Interviewer: What is the target, and where does the binder sit?

Designer: It is nucleoside diphosphate kinase from Rhodopirellula baltica. The modelled site is a surface of loops, helices and a strand, mixing charged and hydrophobic side chains. The structures and binding effects here may be plausible, but all are computed, not measured.

Interviewer: The target sequence is: MQRTLVLLKPDCVQRRLIGDVLSRFEAKGLHIVAMKLLQVTPELSKQHYAEHVEKPFYPSLEEFITSAPVVAIALEGLEVIRVVRDMLGATNGLQAAPGTLRGDYSSSRQMNLVHASDSEESAQRELDLYFNADEFCDYSLVLTPFMRADDE

The starting minibinder, 84 residues long, is: SMNLNPEELEAFLEQFEEWVEDEKAYLAKNLSPEAAENLSVHLDRLAANAEAGPEESMNRFYDFQFILFEDRGDAEDFAAELGQ

Predicted starting complex, target first:
Amino acid sequence: MQRTLVLLKPDCVQRRLIGDVLSRFEAKGLHIVAMKLLQVTPELSKQHYAEHVEKPFYPSLEEFITSAPVVAIALEGLEVIRVVRDMLGATNGLQAAPGTLRGDYSSSRQMNLVHASDSEESAQRELDLYFNADEFCDYSLVLTPFMRADDE
Amino acid sequence: SMNLNPEELEAFLEQFEEWVEDEKAYLAKNLSPEAAENLSVHLDRLAANAEAGPEESMNRFYDFQFILFEDRGDAEDFAAELGQ
Repeated sequence: MQRTLVLLKPDCVQRRLIGDVLSRFEAKGLHIVAMKLLQVTPELSKQHYAEHVEKPFYPSLEEFITSAPVVAIALEGLEVIRVVRDMLGATNGLQAAPGTLRGDYSSSRQMNLVHASDSEESAQRELDLYFNADEFCDYSLVLTPFMRADDE
Repeated sequence: SMNLNPEELEAFLEQFEEWVEDEKAYLAKNLSPEAAENLSVHLDRLAANAEAGPEESMNRFYDFQFILFEDRGDAEDFAAELGQ
């Protein structure tokens, strides 16, 4: 069963959209296996965006991601990395399709509310970065038989 | 807007071209060849326009890099739109 990281970024938190976003993931049948509110430090930002720290826009990105708390979420599900990214919509919120999170709630190219891992490699690295192993909850959803076939 | 004296503008243009070339190398490593080429042409246009509009070129460079940060698939889609 695949896992991915989602961050509800400072704009999502400040616009008070945490509940709306969580509701979308639960309604899709995705399994929340870790979640916390945290303050991203400059050090954590540099680890997350390590490939980009020397780029000219990085100081503005660090200022943004540290400007308010974020919500980190570990989601589990079948092909959850792709499924979550499809639910988010295009990165540019002005181009995101209606029905996607960004299409319904973002009106900005840059303030696009959410981050999600873009590959299995990124998902593993980012989950390790944001969560300790003891922060994951191993539990079964009683409604799983209504969400997936027995062989999924 | 940026208010740059001639020495500051020259320094900015040299630095901006270096950032553009570094980004083109990153694109060639990480995206499909067609997407990397289309985005490289876009970046070259930003560098060519930077003397006349340094703030606009910098803002467009930021927008481009934000797309690349969030999703390489979105960068591929943006590249395809530029090639149309």

Each round makes a substitution in the parent, the best-ranked binder so far. First comes W to Y at position 19, where the tryptophan rests on target P56. Good or bad for binding?

Designer: Bad, by prediction, so W19 stays. The variant has no reliable bound structure, but the smaller ring may cover the proline less well.

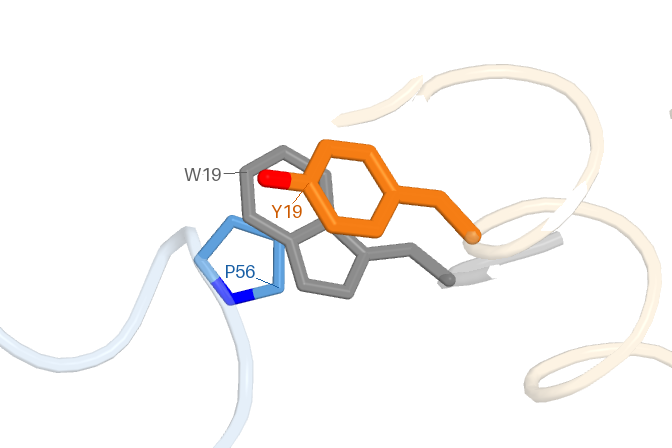
W to Y at position 19 beside target P56, with the old side chain gray, the new one orange and the target blue. Only one of the repeated predictions is pictured each time, with dashes for its possible hydrogen bonds; the description keeps to bonds found in a majority of the models.

Interviewer: Binder F69 lies against target H52, K55, F57 and L61. How would you tag F to W at position 69: better, worse or tie?

Designer: Better in the predictions, and it becomes the parent. W69 keeps only H52 and F57, but binder Q65 gains a hydrogen bond to the target's F57 backbone, and binder F66 trades target T91 for target L61 and F64. The benefit may come from the neighbours resettling.

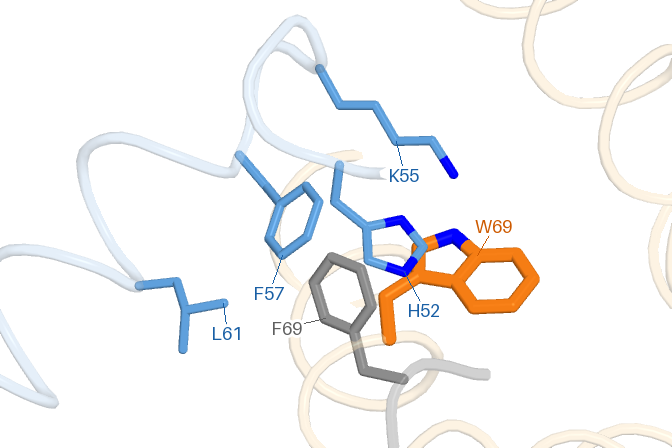
F to W at position 69, with target H52, K55, F57 and L61.

Interviewer: With that tryptophan on target H52 and F57, does W to V at position 69 cost any binding?

Designer: No, predicted binding improves, and valine carries forward. The binder shifts, V69 meets target Y49 and H52, and binder Y62 gains contact with target F57 and a hydrogen bond to the P56 backbone. Perhaps the helix seats more easily without a bulky, rigid ring.

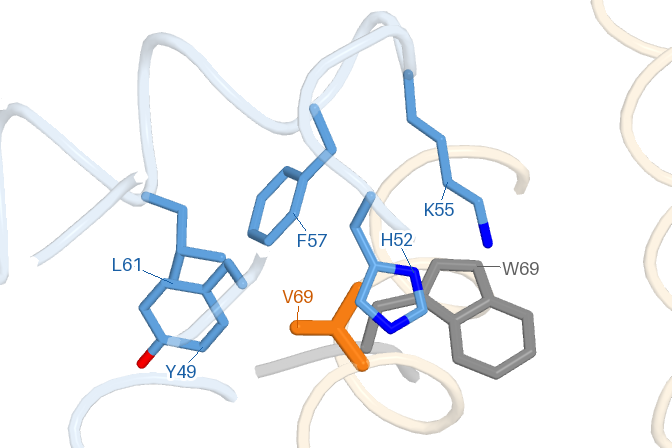
W to V at position 69, with target Y49, H52, K55, F57 and L61.

Interviewer: Binder E23 forms a salt bridge with target K55. Is binding worse or better with E to M at position 23?

Designer: Far worse, as computed. Methionine still touches K55 but cannot pair with its charge, which probably explains much of the drop. Binder E70 also loses its salt bridge to target R102.

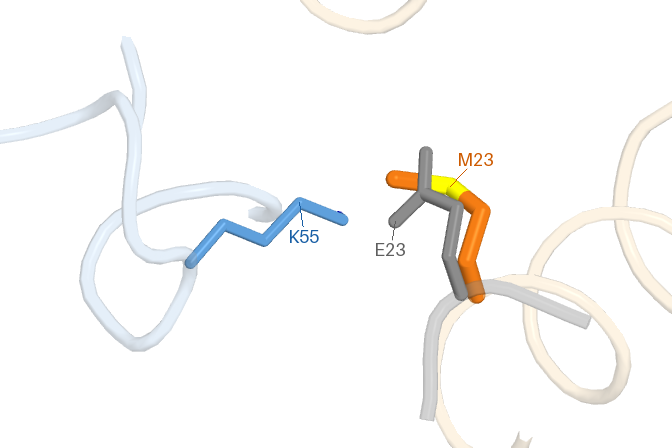
E to M at position 23, with target K55.

Interviewer: Binder R72 has a backbone hydrogen bond with target D118. Is R to K at position 72 good or bad?

Designer: Neither: predicted binding is about the same, so the parent keeps arginine. Lysine preserves that bond and adds a salt bridge to target E51 without evident benefit. Either positive side chain seems to serve.

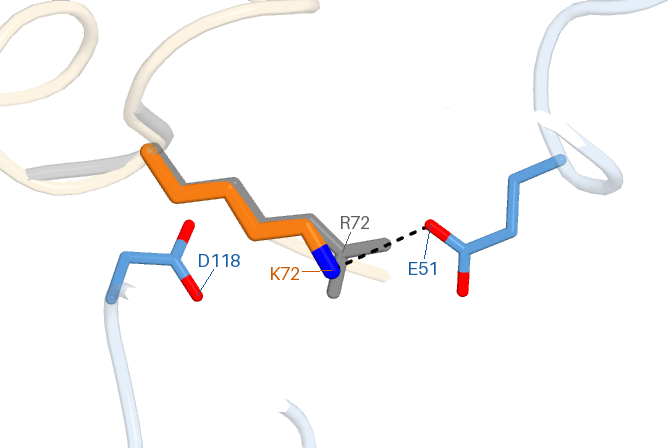
R to K at position 72, with target E51 and D118.

Interviewer: Back to the glutamate paired with target K55. Better, worse or tie for E to K at position 23?

Designer: Worse, by a wide predicted margin, with no trustworthy placement of the binder. Facing lysines would probably repel. Taken with the methionine result, this suggests the position needs its negative charge.

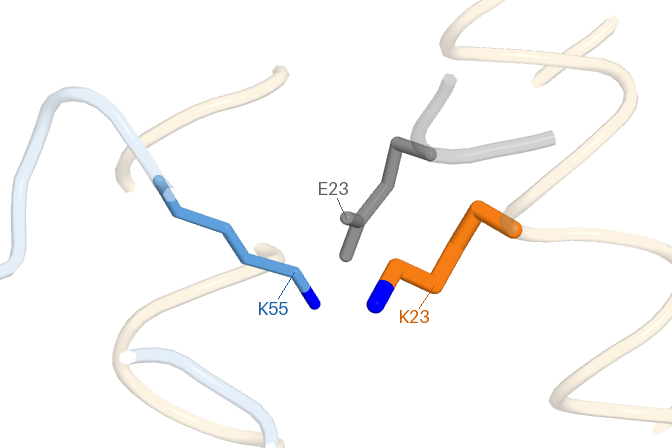
E to K at position 23, with target K55.

Interviewer: Does W to M at position 19, replacing the ring on target P56, cost us anything?

Designer: Yes, a great deal of predicted binding. The complex is too uncertain to read contacts from. Since tyrosine also falls short, I infer that the proline is best matched by tryptophan's broad, flat face.

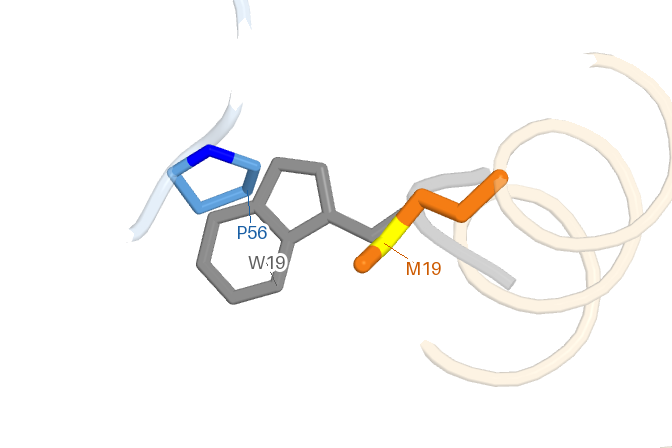
W to M at position 19, with target P56.

Interviewer: D71, in a binder loop, makes a salt bridge with target R85 but sits near the like-charged target D118. Worse or better with D to N at position 71?

Designer: Worse, in the model. Asparagine only grazes target R85, T91 and D118. Losing the attraction apparently outweighs any relief from repulsion.

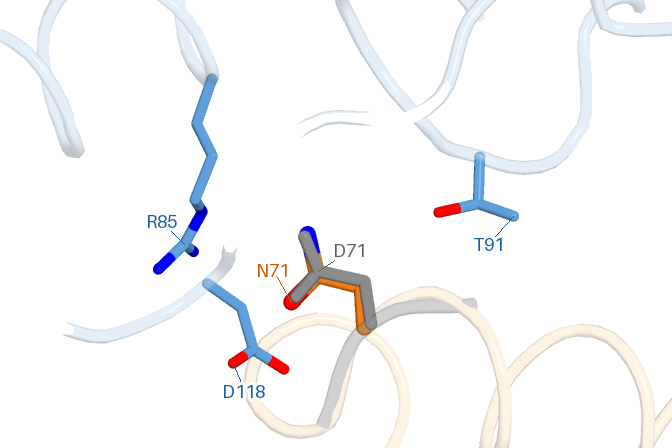
D to N at position 71, with target R85, T91 and D118.

Interviewer: The binder's own F64, in its third helix, has no lasting contact with the target. Good or bad: F to V at position 64?

Designer: Good, the predictions say, and this is the new parent. Valine makes no lasting contact either. Elsewhere, binder M58, V69 and D71 gain packing against target P56, L61 and R85 respectively, while binder Y62 loses its hydrogen bond. The effect looks indirect, and the contacts do not reveal its cause.

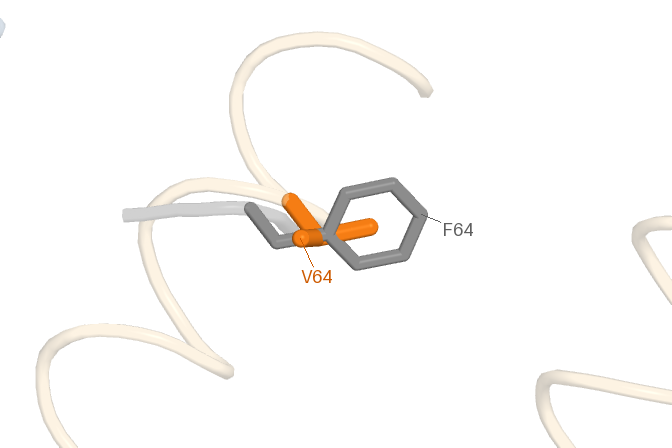
F to V at position 64, with no target residue near enough to draw.

Interviewer: Binder Y26 hydrogen-bonds to target E51 and leans on E51, H52 and K55. Which tag fits Y to Q at position 26: better, worse or tie?

Designer: Worse, with a large computed drop. Glutamine finds no stable hold on the target, and binder M58 leaves target P56. Tyrosine probably suits this loop because it offers both a ring for packing and a hydroxyl that reaches the carboxylate.

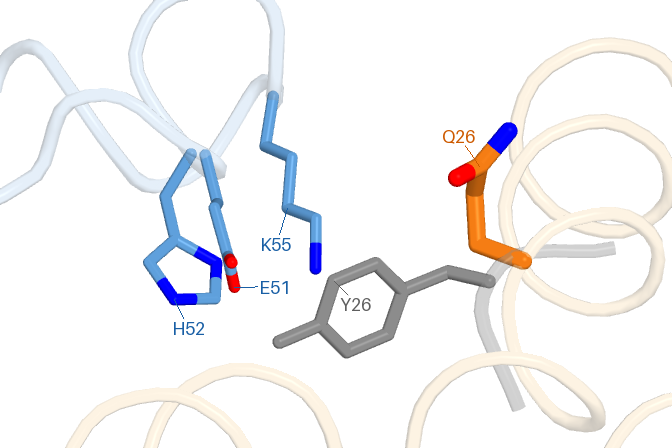
Y to Q at position 26, with target E51, H52 and K55.

Interviewer: Binder E70 forms salt bridges with target K9 and R102 and touches target T91. Is there a cost to E to L at position 70?

Designer: Yes, a heavy loss of binding is predicted, and no dependable bound arrangement emerges. Leucine would presumably leave those positive charges without a partner.

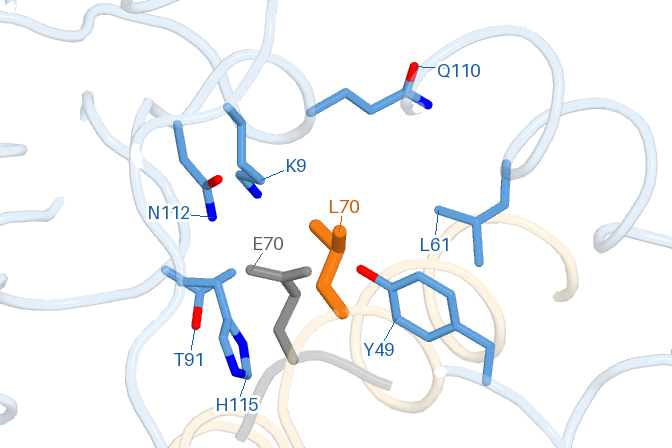
E to L at position 70, with target residues including K9, T91 and H115.

Interviewer: D74, on the binder's fourth helix, sits against target T91 and hydrogen-bonds to its backbone and side chain. Is D to S at position 74 worse or better?

Designer: Much worse, by prediction. Serine keeps only the side-chain bond, and binder D71 and R72 lose packing against target R85 and D118. Aspartate's longer, forked end probably grips this target loop in a way a lone hydroxyl cannot.

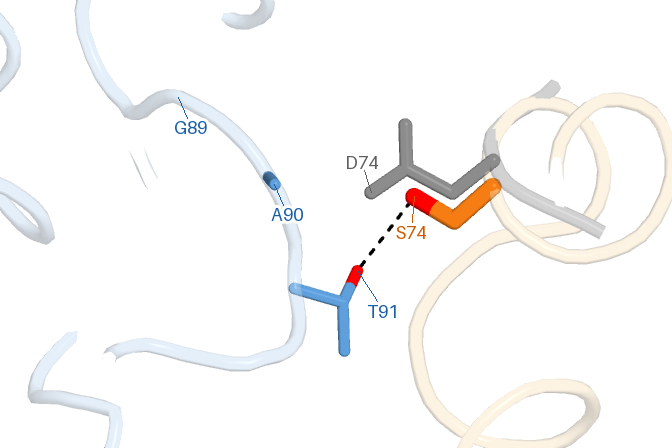
D to S at position 74, with target G89, A90 and T91.

Interviewer: Binder V69 now touches target Y49, H52 and L61. Good or bad for binding: V to M at position 69?

Designer: Good, as modelled, so methionine joins the parent. It keeps those partners and adds target K55, F57 and Y58, while binder E70 gains a hydrogen bond to target H115. A long, flexible side chain likely fills this aromatic-lined pocket more fully than valine and more comfortably than a rigid ring.

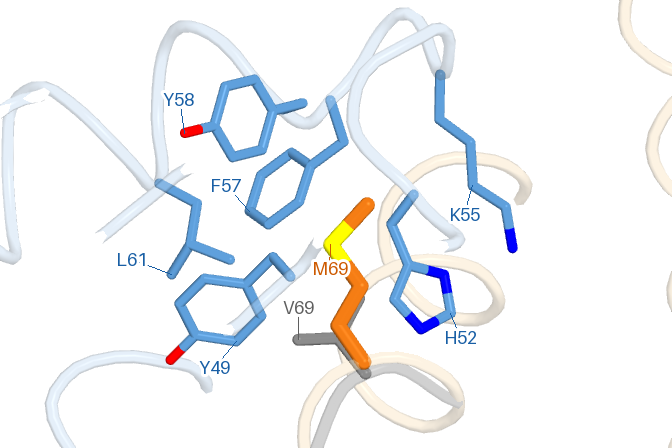
V to M at position 69, with target Y49, H52, K55, F57, Y58 and L61.

Interviewer: Binder E70 now engages target H115 as well as K9, R102 and T91. Your tag for E to Y at position 70: better, worse or tie?

Designer: Far worse in the predictions. Tyrosine lies against target L61 and makes neither salt bridge. As with leucine, hydrophobic bulk seems a poor replacement for the charge.

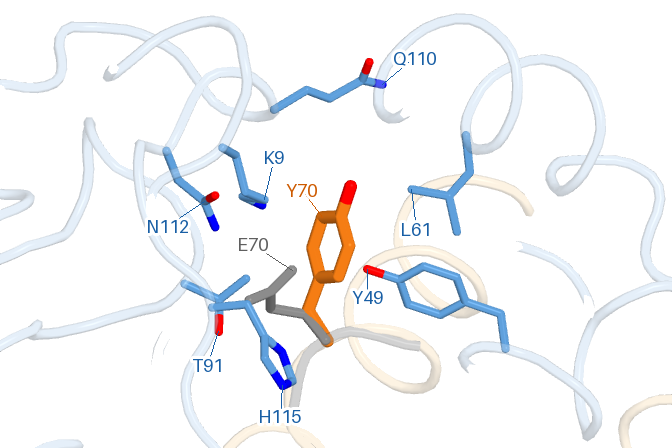
E to Y at position 70, with target residues including K9, L61, T91 and H115.

Interviewer: Binder G73 only brushes target R85 and D118. Does G to D at position 73 cost anything?

Designer: Yes, binding is expected to weaken, so glycine stays. Aspartate gains a salt bridge to R85, but binder R72 loses packing on target D118, and binder Y26 moves its packing from target E51 to K55. Crowding, or another negative charge near D118, may outweigh the new pair.

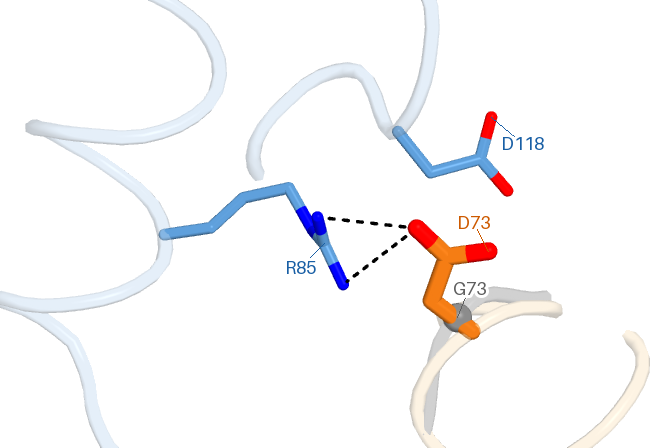
G to D at position 73, with target R85 and D118.

Interviewer: Binder F61 presses against target P56. Is binding worse or better with F to S at position 61?

Designer: Far worse, as computed. Serine loses steady touch with the target, binder Q65 comes off target K55, and binder E70 loses target H115. The ring probably helps enclose the proline and steady the whole helix.

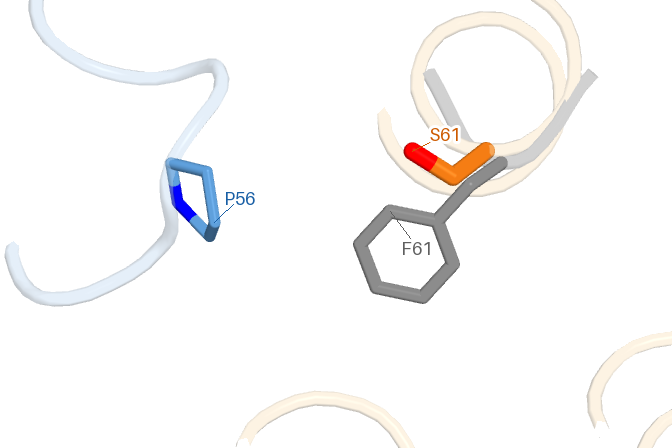
F to S at position 61, with target P56.

Interviewer: Which design ranks best overall?

Designer: The one that differs from the start by F to V at position 64 and F to M at position 69. Its predicted binding is far better than the start's, and its interface is modelled with confidence.

Its sequence is: SMNLNPEELEAFLEQFEEWVEDEKAYLAKNLSPEAAENLSVHLDRLAANAEAGPEESMNRFYDVQFILMEDRGDAEDFAAELGQ

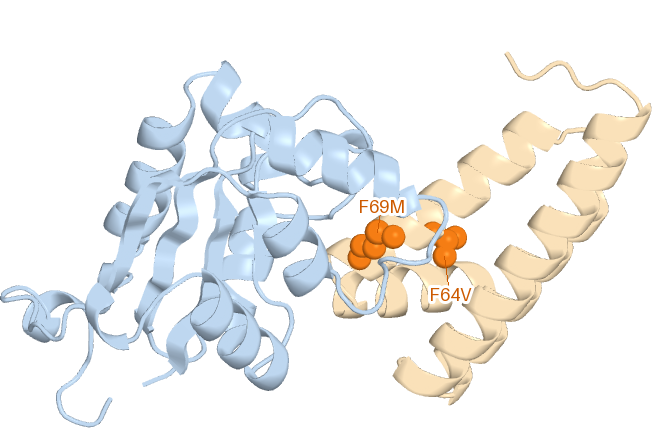
The whole final complex, with the target pale blue, the binder pale orange and the side chains that differ from the start as orange spheres.

Interviewer: So what does this target want from a binder?

Designer: The predictions favor aromatic cover for target P56, supplied by binder W19 and F61, and a tyrosine at position 26 against target E51 and H52. At position 69, flexible methionine ranks above valine and both rings. Binder Y62, Q65 and F66 also line the interface around target F57, though no substitution tests them. Valine is preferred to phenylalanine at position 64, apparently for indirect reasons.

They also favor precisely placed acids on the binder: E23 facing target K55, E70 reaching target K9, R102 and H115, D71 pairing with target R85, and D74 holding target T91. Position 72 accepts arginine or lysine.

They argue against neutralizing those acids, reversing the charge at position 23, shrinking or removing the rings at positions 19, 26 and 61, and putting aspartate at position 73, where even a new salt bridge comes with weaker predicted binding.